# Nanobody design against a phage antirepressor protein

Target, phage antirepressor protein (possibly a single domain of it): METKIALFKGRRIRKALHNKEWWFVIADIVEVLTDSVQVGGYIKDMRRRDPELNKGWGQIATPLSIQTEGGVQQLNCANTERITI

Starting nanobody, numbered sequentially like the target: DVQLVESGGGLVQPGGSLRLSCAYSGSSFRIFGVDWYRQAPGKERELVAGIIGLLRGTADSTNYADSVKGRFTISRDSAKNTVYLQMNSLKPEDTAVYYCNAGAIRGDTVQDYWGQGTQVTVSS

In silico complex, binder last:
């Protein structure tokens, strides 16, 4: 699976094609929107504070193989149907 | 394309309150989040508050700049396609033009859209 890049506010959002749809790394989106450098902790706290979000996390996030500095890792990704207001 | 219109700005005394609205519209769009930014004269635009929509959560994920925590509240009404910023206990240093910024996924791209801004002035 090949990791691609989208630009959002000039910052990198990692994406991958999966099941004929584009899926975006959730942590990258959260980082840009919150301007946070500790996104992992932010997401963990967010899930802890919202029981329905935590309960439904598996229906929002799909782990996909994404290239990182430390090699290919499974990162939580979402498509447009999974993240919307 | 997505269009954003801010409203609700004005002149208020210190300690007062204002509620800003960011109405978003357009065809064939899905917005995953809205941020409020502000820019005071001679300063860089800074992030004030943000809201991220998550399909399965019952509460939106929100975040705030330290300078406004406890005083400002971001919220949404999706039936009205509107995001709000409730600003309480206003201080002169909150004086700025406030902008909303929406993020949307369009196919394989992520795009953001800006409103024109609304002036908030906190003065005696």
């Amino acid at each position: 699976m090949e990791t691609k890049i989208a630009l959002f506010k000039g910052r990198r959002i990692r994406k991958a094609l999966h099941n004929k749809e584009w899926w975006f790394v959730i942590a990258d989106i959260v980082e840009v929107l919150t301007d946070s450098v500790q996104v992992g902790g932010y997401i963990k706290d967010m899930r802890r504070r919202d029981p329905e979000l935590n309960k439904g996390w598996g229906q929002i996030a799909t782990p996909l193989s994404i290239q990182t500095e430390g090699g290919v890792q499974q990162l939580n990704c979402a498509n447009t149907e999974r993240i919307t207001i | 394309d997505v269009q954003l219109v801010e409203s609700g700005g004005g002149l208020v005394q210190p300690g007062g309150s204002l509620r800003l609205s960011c109405a978003y519209s357009g065809s064939s769009f899905r917005i995953f989040g809205v941020d409020w930014y502000r820019q005071a004269p001679g300063k860089e635009r800074e992030l004030v508050a943000g809201i991220i929509g998550l399909l399965r959560g019952t509460a939106d994920s929100t975040n705030y700049a330290d300078s406004v925590k406890g005083r400002f509240t971001i919220s949404r009404d999706s039936a009205k396609n509107t995001v709000y910023l409730q600003m309480n206990s206003l201080k002169p240093e909150d004086t700025a033009v406030y902008y909303c910024n929406a993020g949307a996924i369009r196919g394989d791209t992520v795009q953001d859209y800006w409103g024109q801004g609304t002036q908030v002035t906190v003065s005696s």

All structures and outcomes here are model predictions, and none has been measured.

## The surface around target F8, K9 and L33

Round 1 applies F32Y/I52R/T58G to the starting binder, the initial baseline. F32 in CDR1 sits among target F8, I29, L33 and I83. In CDR2, I52 meets target V30 and L33, while T58 has no lasting contact. Predicted affinity worsens sharply. The variant cannot be placed reliably on the target, so its contacts are unknown. Adding a hydroxyl and a charge to a hydrophobic patch is a plausible cause.

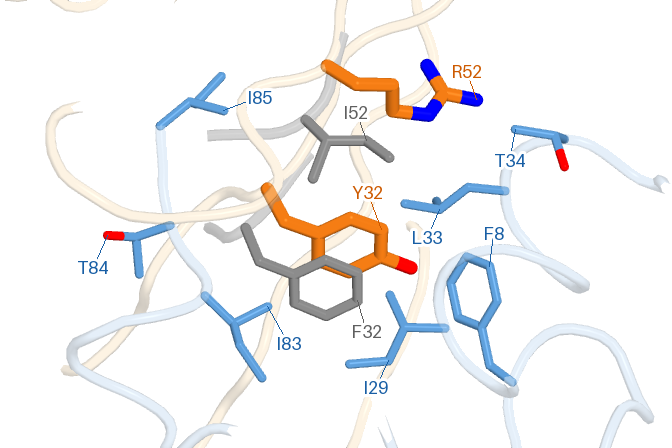
F32Y and I52R near target F8, I29, L33 and I83, with old side chains gray, new ones orange and target residues blue. Each close-up shows one of several predicted models, with close polar atoms joined by dashes; some don't hold up in repeat predictions, and the text doesn't count them.

Round 2 tests D35L/N101R/V110P. D35 in CDR1 forms a salt bridge with target K9 and touches target L33. In CDR3, N101 hydrogen-bonds to the same lysine and V110 rests on target F8 and F24. The substitutions are predicted to weaken binding greatly, again leaving no trustworthy pose. Removing an acid and adding an arginine beside a lysine is probably unfavorable, and proline may distort the loop.

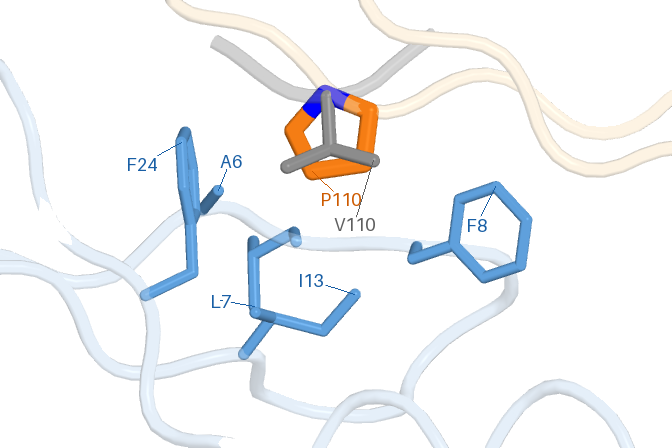
V110P with target A6, L7, F8, I13 and F24.

## CDR2 and its neighboring loops

Round 3 makes L54M/L55G in CDR2. L54 lies against target M46 and L53, while L55 only grazes target R82. The binder is expected to bind more avidly, and this variant becomes the baseline. M54 keeps both contacts and also reaches target I60, and G55 forms a backbone hydrogen bond with target R82. Methionine's reach and glycine's freedom to turn may both help, though the round does not separate them.

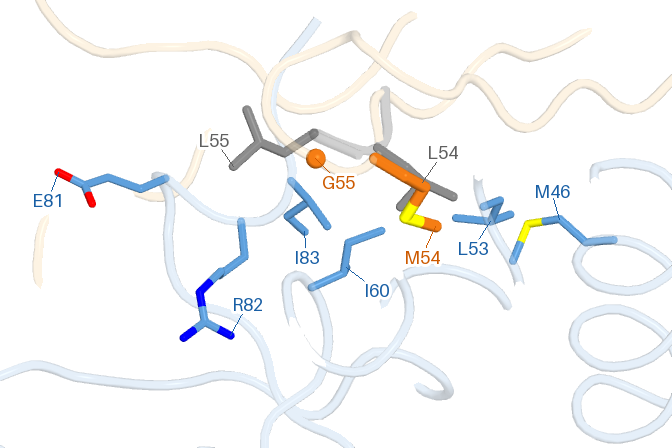
L54M and L55G with target M46, L53, I60 and R82.

Round 4 introduces G33Q/R56S/D112S, one in each CDR. G33 is just within reach of target I85, R56 leans on target T84, and D112 lies against target F8 and K9. In the model, the variant engages the target far less tightly than the baseline. Q33 meets target F8 and L33, but binder F32 and D35 both lose target L33, suggesting that glutamine crowds them out. S56 holds no stable contact, and S112 keeps only target F8.

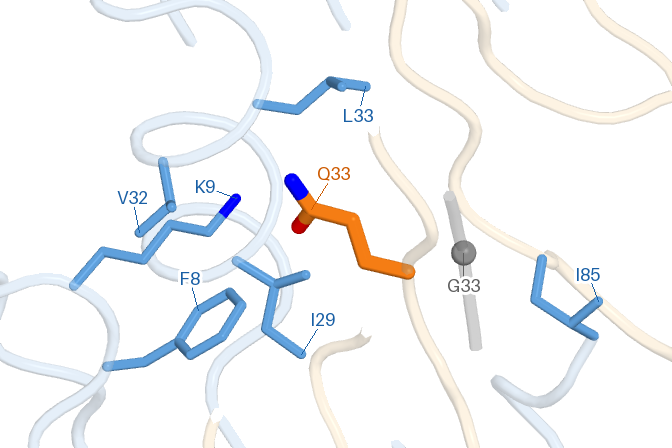
G33Q with target F8, K9, I29, L33 and I85.

Round 5 tries I31F/R56Y. I31 in CDR1 hydrogen-bonds through its backbone to target T84 and I85 and rests against the latter, while R56 touches target T84. The binder is predicted to bind more loosely. F31 retains target I85 but loses the bond to target T84, as does binder G53. Y56 moves over to target G56, Q59 and I60. The aromatic rings may shift the loops away from the target's C-terminal tail.

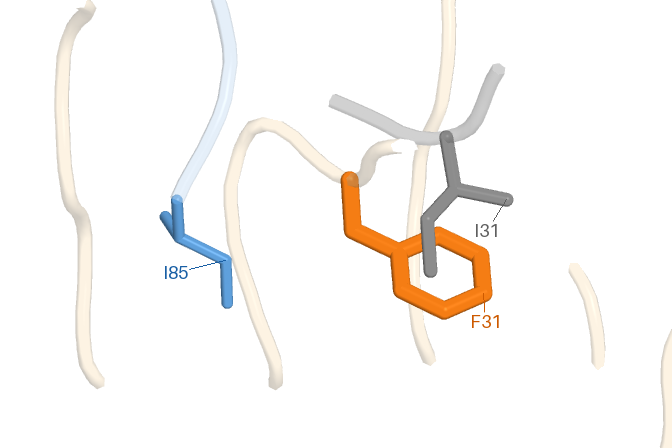
I31F beside target I85.

Round 6 pairs R56K with G103N. R56 rests on target T84, and G103 in CDR3 brushes target F8. The complex is expected to form much less readily. K56 finds no lasting partner. N103 contacts target F8 and hydrogen-bonds to target K9, whose salt bridge passes from binder D35 to D112. Asparagine may crowd this spot, or lysine may be a poor stand-in for arginine.

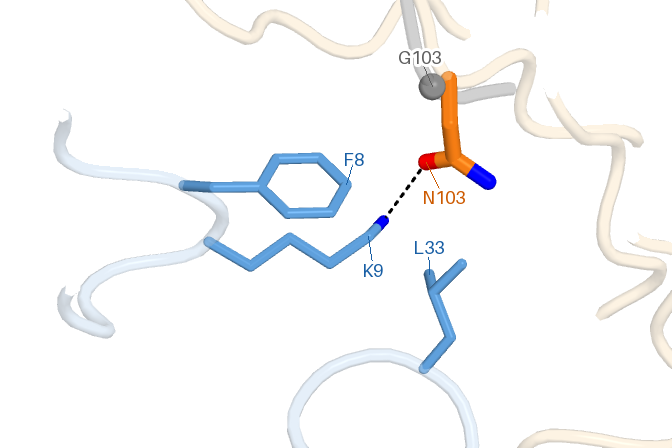
G103N with target F8, K9 and L33.

## Contacts along the target helices

Round 7 tests M54L/V110T/Q111Y. M54 touches target M46, L53 and I60, V110 sits on target F8 and F24, and Q111 in CDR3 skims target F8. Predicted affinity is roughly maintained, and the baseline stays. L54 gives up target I60. T110 trades target F24 for target A6 and a hydrogen bond to the backbone of target L7, while Y111 remains peripheral. The changes may be individually small or may offset each other.

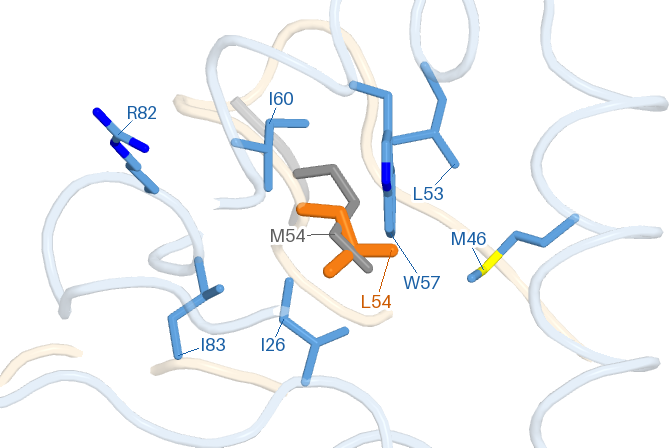
M54L with target M46, L53 and I60.

Round 8 makes V34M/I52L. V34 in CDR1 has only a glancing contact with target I85, and I52 lies against target V30 and L33. The pair weakens predicted binding. M34 makes fuller contact with target I85, but L52 loses target V30. Leucine branches farther from the backbone than isoleucine and may fit this helix less well, though either substitution could be responsible.

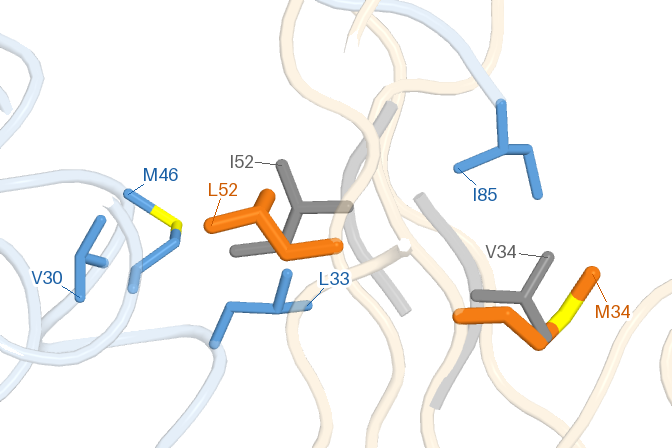
I52L and V34M with target V30, L33, M46 and I85.

Round 9 applies V34M/I52L/T58Y to the same baseline, where V34 grazes target I85, I52 meets target V30 and L33, and T58 has no regular partner. The model suggests more avid binding, and all three substitutions are carried forward. Y58 spreads across target E52, L53, G56, Q59 and I60. L52 touches target L33 and I83, and M34 stays marginal.

Only T58Y separates this variant from round 8, so it earns the credit. Its ring probably covers helical surface that threonine cannot reach, with a hydroxyl that suits the polar residues there. The gain comes even though binder I31 loses its bond to target T84 and binder R56 approaches the like charge of target R82.

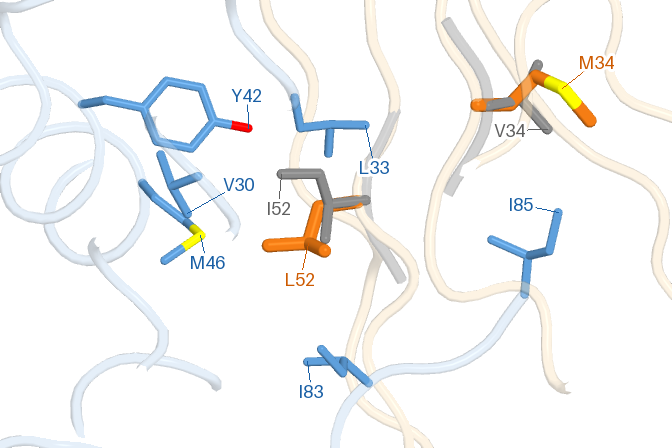
I52L and V34M with target V30, L33, I83 and I85.

## CDR3 and the patch around target F24

Round 10 introduces G33S/I105F. G33 lightly touches target L33 and I85, and I105 in CDR3 sits against target F24 and T80. The variant is modelled to engage the target more tightly and becomes the baseline. S33 settles against target L33, and F105 adds target I29 to the earlier contacts. The ring probably fills this hydrophobic patch better, while serine seems small enough to fit beside binder F32.

Binder I31 regains its bond to target T84. Target K9 loses binder D35 and Y37 and forms its salt bridge with D112 instead. A similar switch appeared in round 6, so it is unlikely to explain the gain alone.

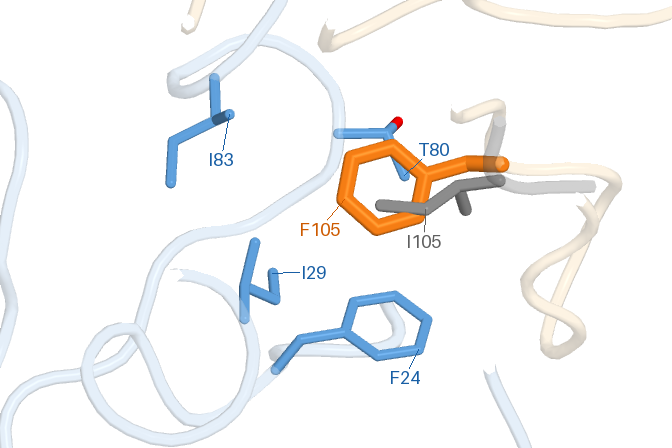
I105F with target F24, I29, T80 and I83.

Round 11 tries F105I/T109V in CDR3. F105 contacts target F24, I29 and T80, whereas T109 has no consistent contact. The binder is predicted to bind far more loosely. I105 no longer reaches target I29, binder F32 loses target L33, and V109 stays off the target. This supports a role for the ring at 105, although T109V could also affect the loop's shape.

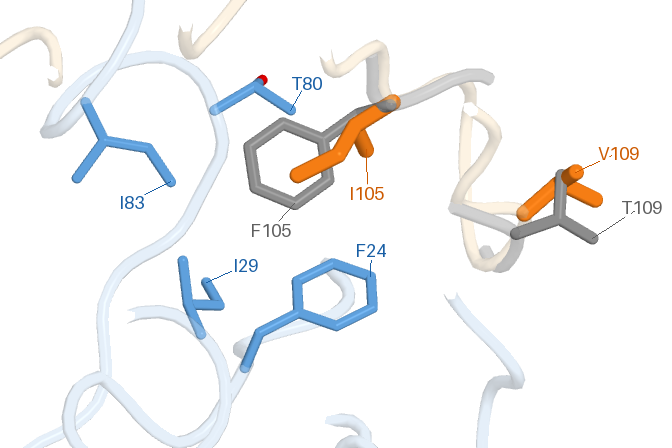
F105I and T109V with target F24, I29, T80 and I83.

## The target's C-terminal tail and nearby surfaces

Round 12 makes I31L/G53F. I31 has backbone hydrogen bonds to target T84 and I85 and rests against the latter. G53 in CDR2 pairs its backbone with that of target T84. The complex is predicted to form far less readily. L31 and F53 lose these bonds and only skim the tail, and binder G55 loses its bond to target R82. A ring in place of glycine may push the backbones apart.

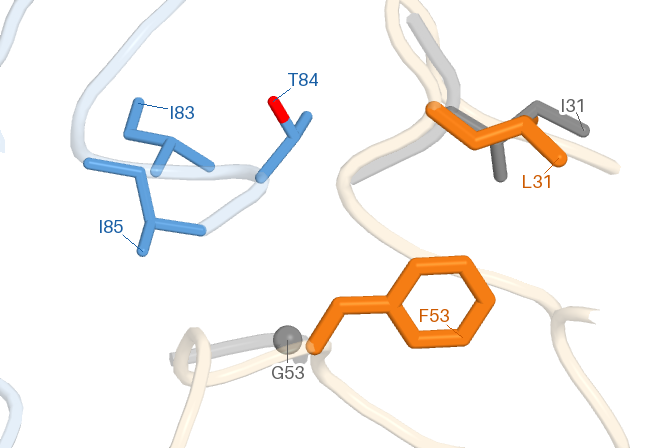
I31L and G53F with target I83, T84 and I85.

Round 13 tests L52M/V110T. In this baseline, L52 only lightly touches target V30, L33 and I83, and V110 lies on target F8 and F24. Predicted affinity worsens. M52 meets target V30, L33 and M46, while T110 keeps both aromatic partners and bonds to the backbone of target L7. However, binder G53 loses its bond to target T84, M54 loses target I60, and Y58 loses target Q59. Since V110T was part of a neutral variant in round 7, displacement of CDR2 by methionine is the likelier explanation.

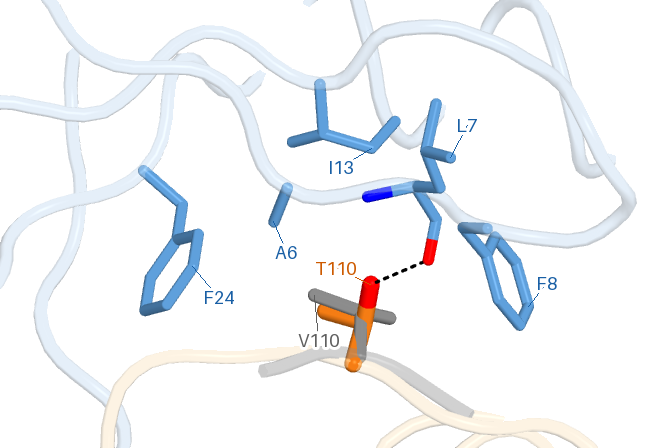
V110T with target A6, L7, F8, I13 and F24.

Round 14 combines F32Y/G53S. F32 nestles among target F8, I29, L33 and I83, and G53 bonds to the backbone of target T84. The substitutions greatly weaken modelled binding. Y32 keeps only target F8 and I29. S53 hydrogen-bonds to the backbone of target T84 and touches target I85, but the pairing between backbones is gone, and binder I31 loses its bond to target T84. The hydroxyl may suit the pocket at 32 poorly, and even serine may be too large at 53.

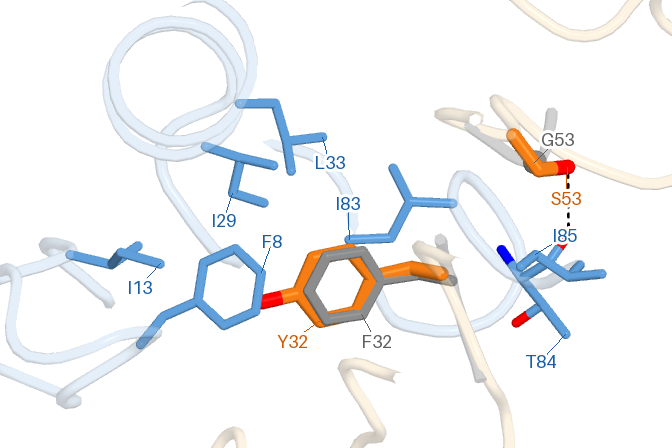
F32Y and G53S with target F8, I29, L33, I83, T84 and I85.

Round 15 applies S33E/G53A/G55F. S33 touches target L33, while G53 and G55 form backbone bonds with target T84 and R82, respectively. The binder is expected to bind much less avidly. E33 gains a salt bridge with target K9, and F55 contacts target I26, M46, L53, W57 and I60. Yet both glycine backbone bonds vanish, and A53 hardly meets the tail. The new contacts apparently cannot make up for a rearranged CDR2.

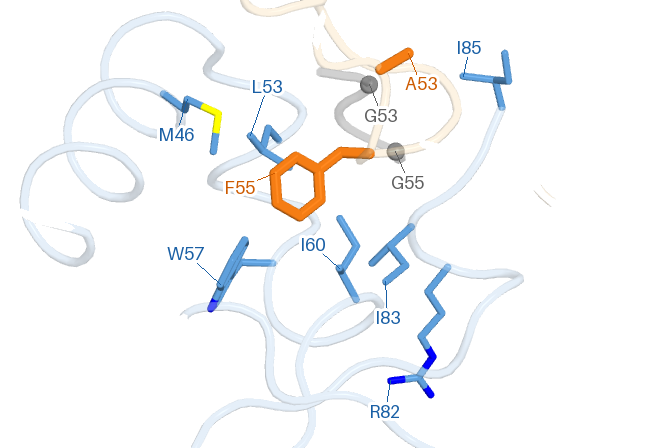
G55F and G53A with target M46, L53, W57, I60, R82 and I83, the old binder laid onto the new pose.

Round 16 tries G53N/V110M. G53 pairs with the backbone of target T84, and V110 rests on target F8 and F24. The variant is computed to engage the target far less tightly than the baseline. M110 extends to target A6, I13 and I29 as well. N53 touches target I85 but loses the backbone bond, while binder I31 loses its bond to target T84 and F32 loses target I83. The recurring disruption at the tail points to position 53, although it was never changed alone.

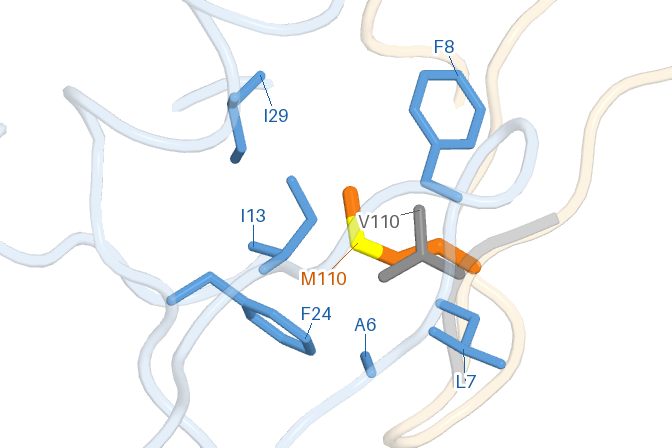
V110M with target A6, L7, F8, I13, F24 and I29.

## The interface as a whole

The best design is the round 10 variant, carrying G33S/V34M/I52L/L54M/L55G/T58Y/I105F. It has a confidently modelled interface and is predicted to bind far better than the starting nanobody.

Final sequence: DVQLVESGGGLVQPGGSLRLSCAYSGSSFRIFSMDWYRQAPGKERELVAGILGMGRGYADSTNYADSVKGRFTISRDSAKNTVYLQMNSLKPEDTAVYYCNAGAFRGDTVQDYWGQGTQVTVSS

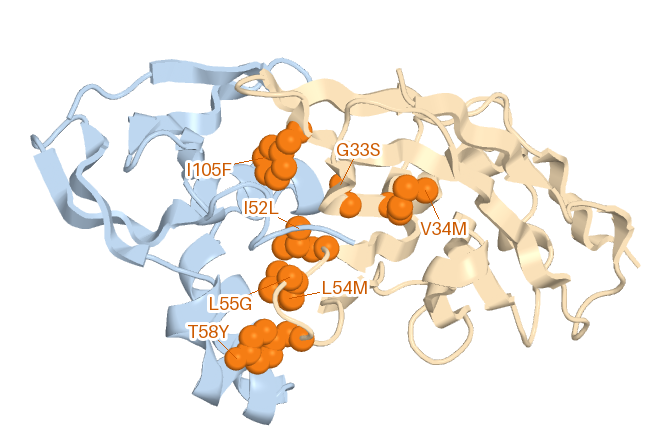
The final complex, with the target pale blue, the binder pale orange and the side chains that differ from the start as orange spheres.

The predictions favor a binder that lays its backbone along the target's tail, with I31 bonding to target T84 and I85, G53 to target T84, and G55 to target R82. Glycine appears to matter most at 53, where every variant with a side chain fares far worse.

They also favor well-placed hydrophobic side chains. Binder F32 and F105 cover the surface formed by target F8, F24, I29, L33 and I83, with V110 alongside. Tyrosine at 58, the one gain isolated by a direct comparison, joins M54 around target L53 and I60. At the polar edge, binder N101 and D112 meet target K9, and D108 forms a salt bridge with target K15.

The predictions argue against added polarity at binder position 32, anything larger than serine at 33, bulk at 53 or 55, and replacing I31 or R56, though all these changes were tested alongside others. Extra side-chain contacts do not appear to pay off when they cost the backbone pairing between CDR2 and the target's tail.